Target, ribosomal protein L7Ae/L30e/S12e/Gadd45 from Peptococcaceae: MLQPMYQLLGLACRAGKLVSGDLAVKDAVAGGKGKLLLIAGDCSERTSNNFKQLALKYKIPLLECSTKADLGGSIGKTPRSVAVVIGDDFAQGVLKAAENGGVSVVKL

Starting binder, a 125-residue nanobody (VHH): QVQLVESGGGVVQPGRSLRLSCAASGSLSSMDIIGWYRQAPGKQRELVASIINEFDITNYADSVKGRFTISRDNSKNTMYLQMNSLKPEDTAVYYCYAKKIGDDLYEPGNQKLYWGQGTQVTVSS

Here is the predicted structure of the unmutated complex.
Amino acid sequence: MLQPMYQLLGLACRAGKLVSGDLAVKDAVAGGKGKLLLIAGDCSERTSNNFKQLALKYKIPLLECSTKADLGGSIGKTPRSVAVVIGDDFAQGVLKAAENGGVSVVKL
Amino acid sequence: QVQLVESGGGVVQPGRSLRLSCAASGSLSSMDIIGWYRQAPGKQRELVASIINEFDITNYADSVKGRFTISRDNSKNTMYLQMNSLKPEDTAVYYCYAKKIGDDLYEPGNQKLYWGQGTQVTVSS
């Protein structure tokens, strides 16, 4: 189940260790702060491909969430296509929670 | 304010084991994340292992998986890092840490982070 993953995203957001939205995510990644990218499974193919390429360029693991509503809701916001975790311990926790729920990290 | 005190570091030969302890002045079970970082000379501090208390999720750096085990004993308010099959590249200062995340709405700096003073682990023949 993915409930712990989404709850951890919320915790990271409260700690100031998660940003969302295309521009904010690109800025954080380009600034060297991104530890884990998340994309919604129902985002456009263009958005998905753009952030997969960003993850490859900066060698950042990427997870595909179920929906924009689930991603946005986990962090107390309207639907979001993309987010990035910027704390090491939060990122590793989210990855482990995703693995426990049977979701694999997208290979770079 | 929570104080964290590490112990158990030392000089050991490769292949040997050490157990680090981190005693806390405050409740470790009330923290959101607890764990260990290490910093080798000339390198950036890196996460070694952590526990996310709410979900009992443990995480390990790839370089230590299968060799290191993080645990806690709530009755002693202490967390541990069991380090087996030690290698020279494990040489570093090891720091325990704890994080408490506030319940306030999403505000910058909404976490309190506590660090120990560090304990040296040296692995050499």

The site was mostly helical and joined two stretches of the target, P4 to K17 and D88 to N100. It combined nonpolar residues, including L8, L11, A15 and F90, with charged ones such as R14 and D89. The starting binder placed CDR1 against target L11, D89 and F90, CDR2 across target P4 to L8 and Q92 to A97, and CDR3 around target R14, A15 and D89.

Numbering is sequential along each chain, without an antibody scheme, and residues below are the binder's unless marked as the target's. All structures and outcomes were computed, and none was tested by experiment. Each mutation was made on the parent, the best design so far.

## Design 1: N59Q

With N59Q in CDR2, predicted affinity fell. N59 had rested against target Q92, whereas the longer glutamine hydrogen-bonded to the target backbone at D89, Q92 and G93. T58 and Y60 gained hydrogen bonds too, but I52 lost target G93 and G102 lost its bond to target R14. The new bonds may have cost fit elsewhere. N59 stayed.

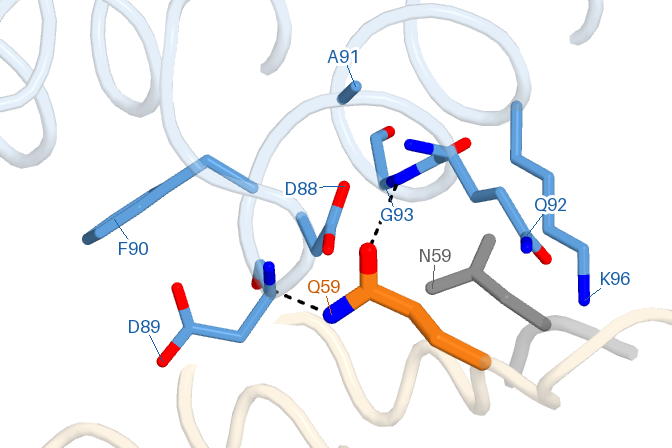
N59Q, with the old side chain gray, the new one orange, and target residues including D89, Q92 and G93 blue. Each close-up shows one of several predicted models, with close polar atoms joined by dashes; the description keeps to bonds found in a majority of the models.

## Design 2: I52G

With I52G in place, the binder was predicted to bind far worse. This CDR2 isoleucine had lain against target L8 and G93, and without it no reliable complex emerged. Glycine probably left that nonpolar surface uncovered and loosened the loop.

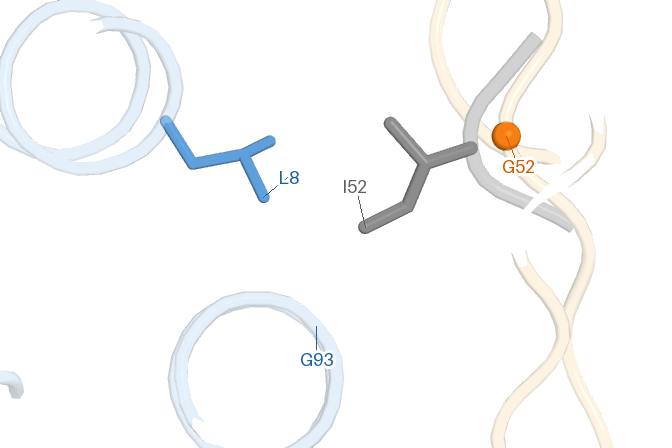
I52G laid onto the parent's pose, beside target L8 and G93.

## Design 3: I101V

The I101V variant was modelled as a stronger binder and became the parent. One carbon smaller, valine kept this CDR3 position against target L11, R14 and A15 but no longer reached target F90, which K99 now touched. The trimming may have let the loop settle more comfortably.

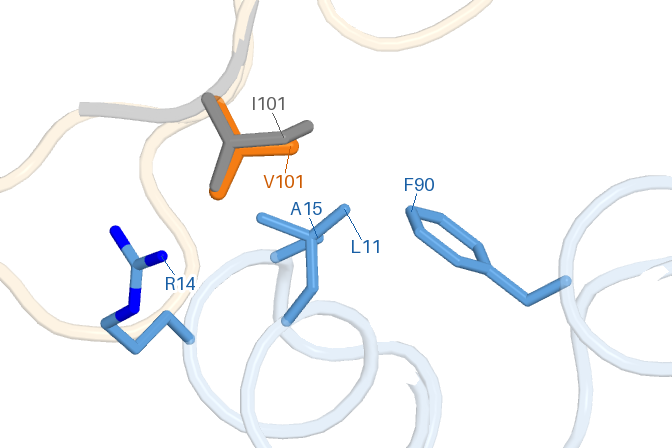
I101V with target L11, R14, A15 and F90.

## Design 4: S50I

S50I improved predicted affinity over the parent and was carried forward with V101. The CDR2 serine had made no consistent contact, while isoleucine reached target D89 and Q92, plausibly filling spare room. Y37 also gained packing and a hydrogen bond with target D88, and N59 bonded to the backbone of target Q92.

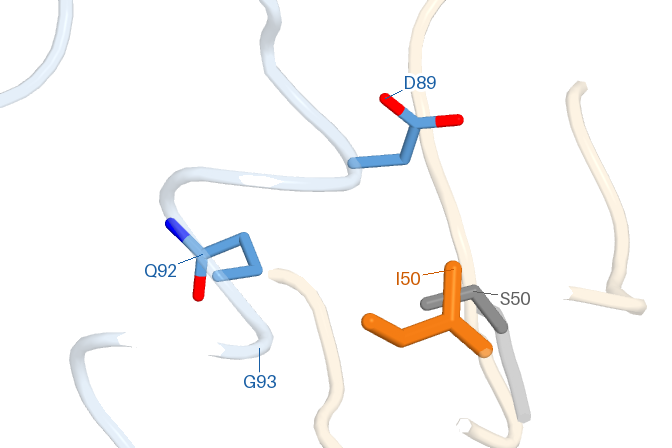
S50I with target D89, Q92 and G93.

## Design 5: I33P

There was reason to expect much weaker binding from I33P. In CDR1, I33 had leaned on target D89 and F90, and the variant could not be placed with confidence. Proline has less reach and restricts the backbone, either of which could have undone that packing.

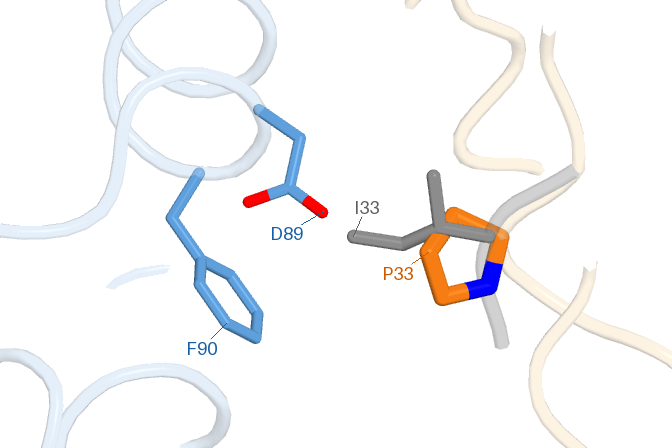
I33P overlaid on the parent's pose, near target D89 and F90.

## Design 6: N59K

With N59K, computed affinity dropped sharply. In this parent, N59 hydrogen-bonded to both the backbone and side chain of target Q92 and lay against target K96. The lysine variant had no dependable pose. It presumably could not reproduce the amide's bonds, and its charge may have been repelled by target K96.

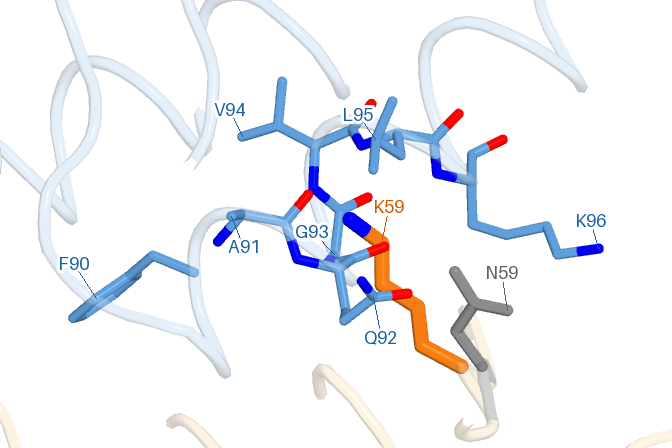
N59K laid onto the parent's pose, along target F90 to K96.

## Design 7: I33R

Carrying I33R, the binder was expected to bind far worse. No convincing complex replaced the one in which I33 met target D89 and F90. Arginine can pair with aspartate, but here its length and charge probably suited the space beside the aromatic ring poorly.

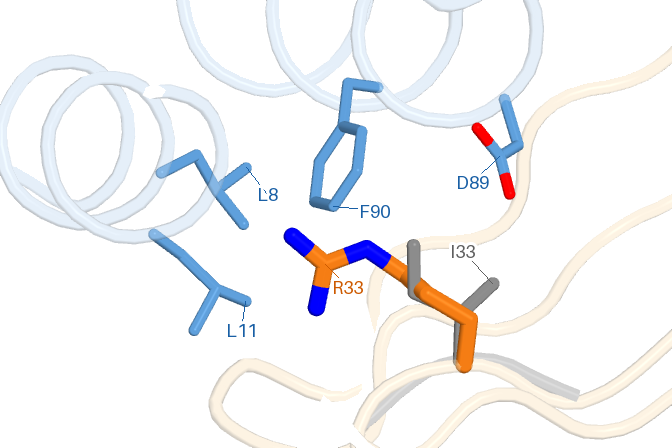
I33R on the parent's pose, with target L8, L11, D89 and F90.

## Design 8: V101I

The V101I reversion was modelled as about equal to the parent, so valine stayed. Isoleucine regained target F90 while keeping target L11, R14 and A15. Valine's earlier advantage was thus not evident with I50 present, and the contacts did not explain why.

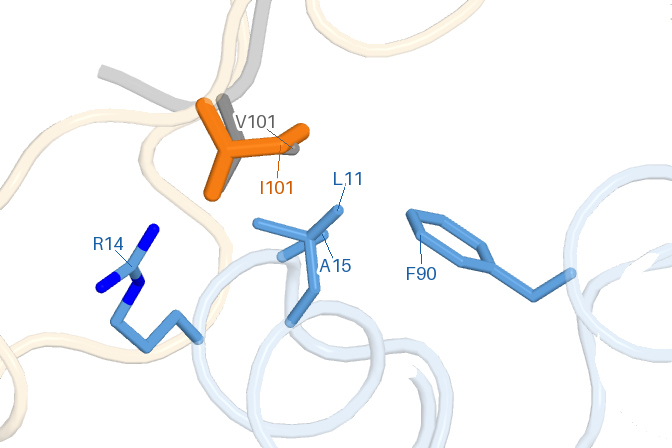
V101I among target L11, R14, A15 and F90.

## Design 9: I57T

I57T left predicted affinity greatly diminished. In CDR2, I57 had packed against target K96 and A97, whereas threonine only grazed target K96 and N100. Y37 also lost target D88, and N59 lost a hydrogen bond to target Q92. The smaller, more polar side chain seemed to give this side of the interface too little support.

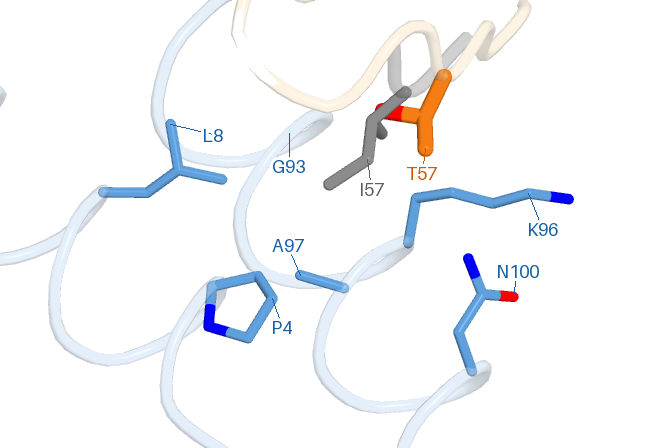
I57T with target residues including K96, A97 and N100.

## Design 10: V101L

V101L was expected to make binding much weaker. Leucine kept target L11 and A15 but exchanged target R14 for F90. Meanwhile D32 lost target L11, and both L47 and I50 lost target Q92. Leucine branches farther from the backbone than valine or isoleucine, a shape that may have nudged the binder out of position.

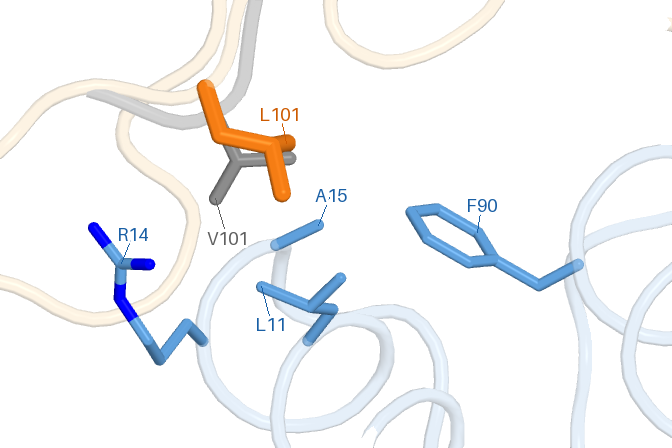
V101L beside target L11, R14, A15 and F90.

## Design 11: I52N

With I52N, predicted affinity fell steeply, and the binder's placement became uncertain. Asparagine is close to isoleucine in size, but its polar amide was probably a poor partner for target L8 and G93. Together with the glycine result, this suggested a need for nonpolar bulk.

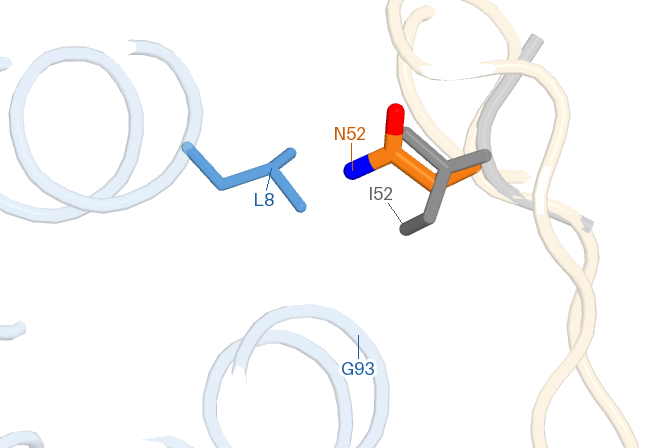
I52N overlaid on the parent's pose, with target L8 and G93.

## Design 12: D32G

With D32G in CDR1, the binder was predicted to hold the target far less well. D32 had touched target L11, and the variant gave no trustworthy pose. That contact alone hardly explained so large an effect; glycine may also have loosened the loop carrying I33.

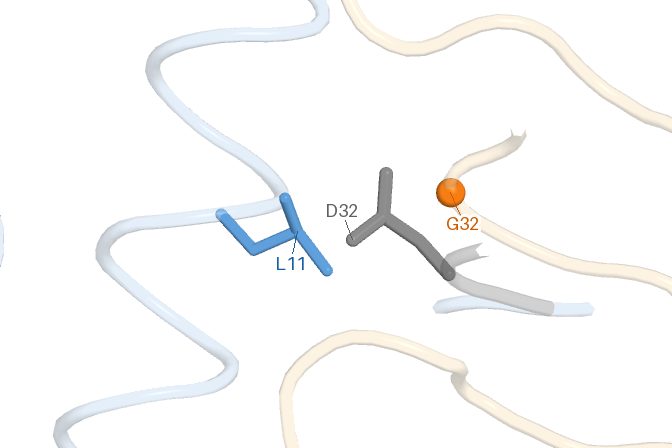
D32G near target L11.

## Design 13: N59S

The N59S variant was modelled as a far weaker binder. It adopted a different pose, in which position 59 left target Q92 and K96 and hydrogen-bonded to target D22 and the backbone of target L23. Serine was perhaps too short to maintain the original bonds.

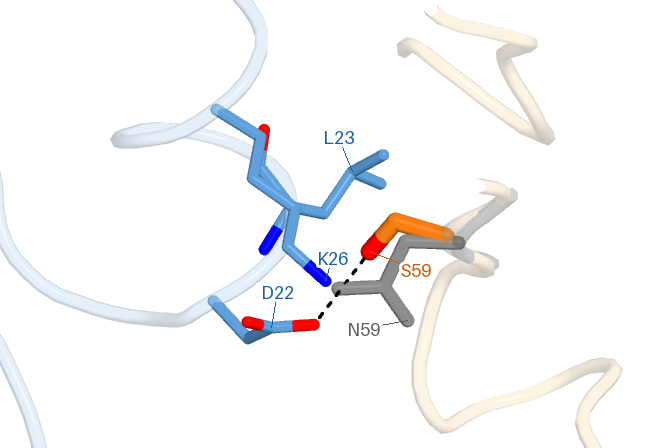
N59S with the parent laid onto the new pose, near target D22, L23 and K26.

## Design 14: Y97L

Y97L diminished predicted affinity relative to the parent. This CDR3 tyrosine had both packed against target D89 and hydrogen-bonded to it. Leucine scarcely reached that residue, and Y37 lost its packing on target D88. The missing hydroxyl and shorter reach likely accounted for the decline.

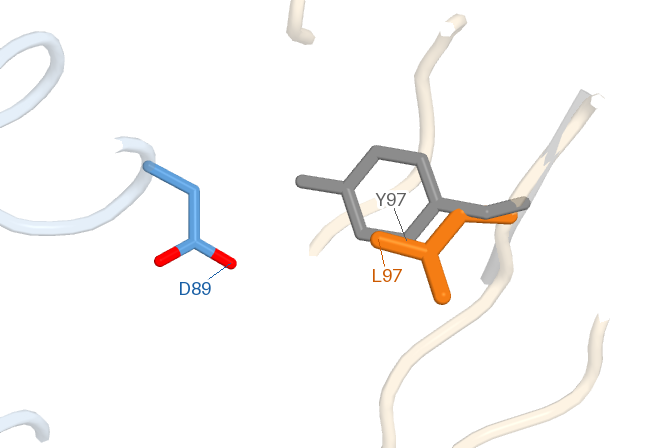
Y97L beside target D89.

## Design 15: N59G

There was reason to expect that N59G greatly weakened binding. The pose changed, and glycine merely brushed target L23 and K26 instead of engaging target Q92 and K96. Longer, shorter and charged replacements had all fared worse, suggesting that both the amide and the length of asparagine mattered.

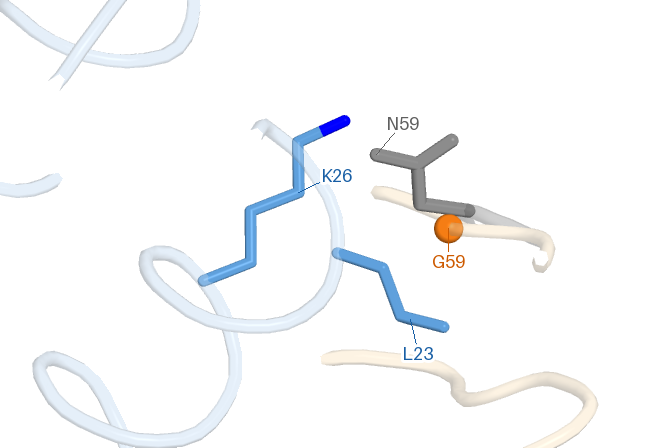
N59G with the parent laid onto the new pose, near target L23 and K26.

## Design 16: I33K

With I33K, computed affinity fell a long way. Isoleucine's contacts with target D89 and F90 gave way to an ill-defined complex. As with arginine, a possible charge pair apparently could not replace compact nonpolar packing.

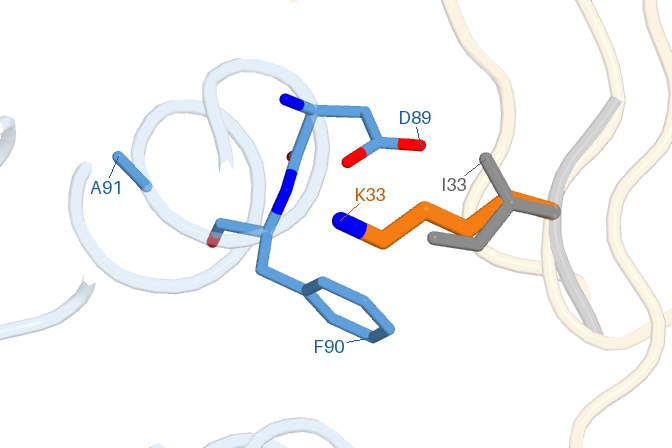
I33K on the parent's pose, with target D89, F90 and A91.

## Design 17: I52R

With I52R in place, binding was predicted to be far poorer, and no pose was credible. Isoleucine had fitted against target L8 and G93, where a long, charged side chain would probably be crowded and lack a partner. Removing, polarizing and enlarging this side chain had each been costly.

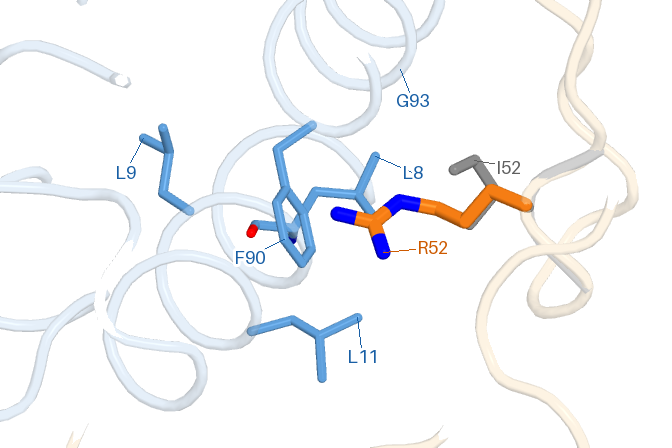
I52R on the parent's pose, with target residues including L8, F90 and G93.

## Design 18: Q111E

The Q111E variant was modelled as a stronger binder and became the parent. Glutamate preserved this CDR3 position's contact with target A15 and added a salt bridge to target K17. G109 and N110 lost their backbone hydrogen bonds with target R14, but the new charge pair, gained with little change in shape, seemed to outweigh that loss.

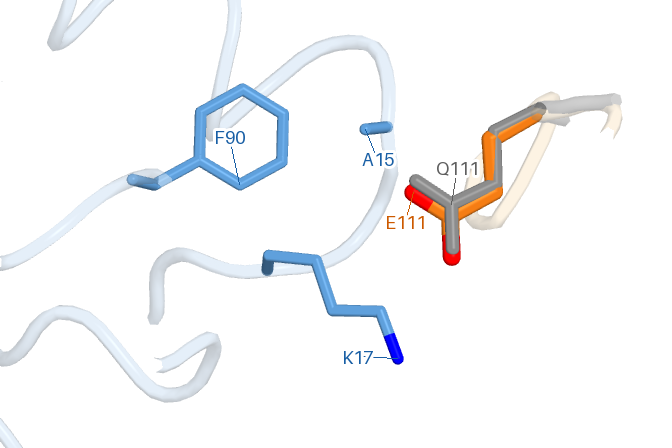
Q111E with target A15, K17 and F90.

## Design 19: V101P

V101P left predicted affinity far below the parent's and was not kept. Valine had sat against target L11, R14 and A15, while the variant could not be positioned reliably. Proline's ring may have distorted the backbone leading into G102 and D103, which engaged target R14.

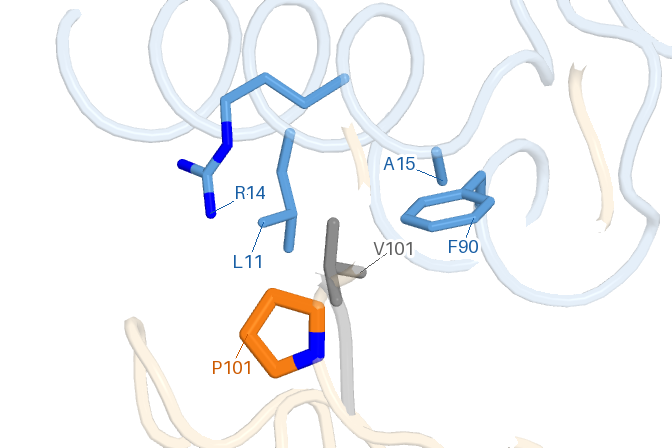
V101P laid onto the parent's pose, with target L11, R14, A15 and F90.

## The best design and the target's preferences

The best design carried S50I, I101V and Q111E. It had a confidently modelled interface and was predicted to bind far better than the starting nanobody.

Final sequence: QVQLVESGGGVVQPGRSLRLSCAASGSLSSMDIIGWYRQAPGKQRELVAIIINEFDITNYADSVKGRFTISRDNSKNTMYLQMNSLKPEDTAVYYCYAKKVGDDLYEPGNEKLYWGQGTQVTVSS

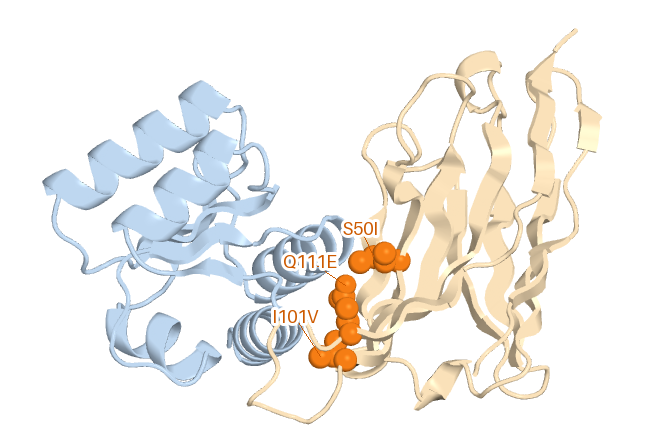
The final complex, with the target pale blue, the binder pale orange, and the S50I, I101V and Q111E side chains as orange spheres.

The predictions favored a core of branched, nonpolar side chains: I33 on target D89 and F90, I50 on target D89 and Q92, I52 on target L8 and G93, and I57 on target K96 and A97. Position 101, against target L11, R14 and A15, suited valine or isoleucine, both branched next to the backbone, but not leucine.

Around that core they favored polar groups matched to their partners: asparagine at 59 for target Q92, tyrosine at 97 for target D89, and glutamate at 111 for target K17. Salt bridges from K99 to target D89 and from D103 to target R14 persisted, as did packing by L47 and F55, but these positions were never varied.

The models argued against glycine at 32 or 52, proline at 33 or 101, long positive side chains at 33, 52 or 59, and small polar ones at 52 or 57. They also disfavored lengthening or shortening N59, even when the replacement made new hydrogen bonds.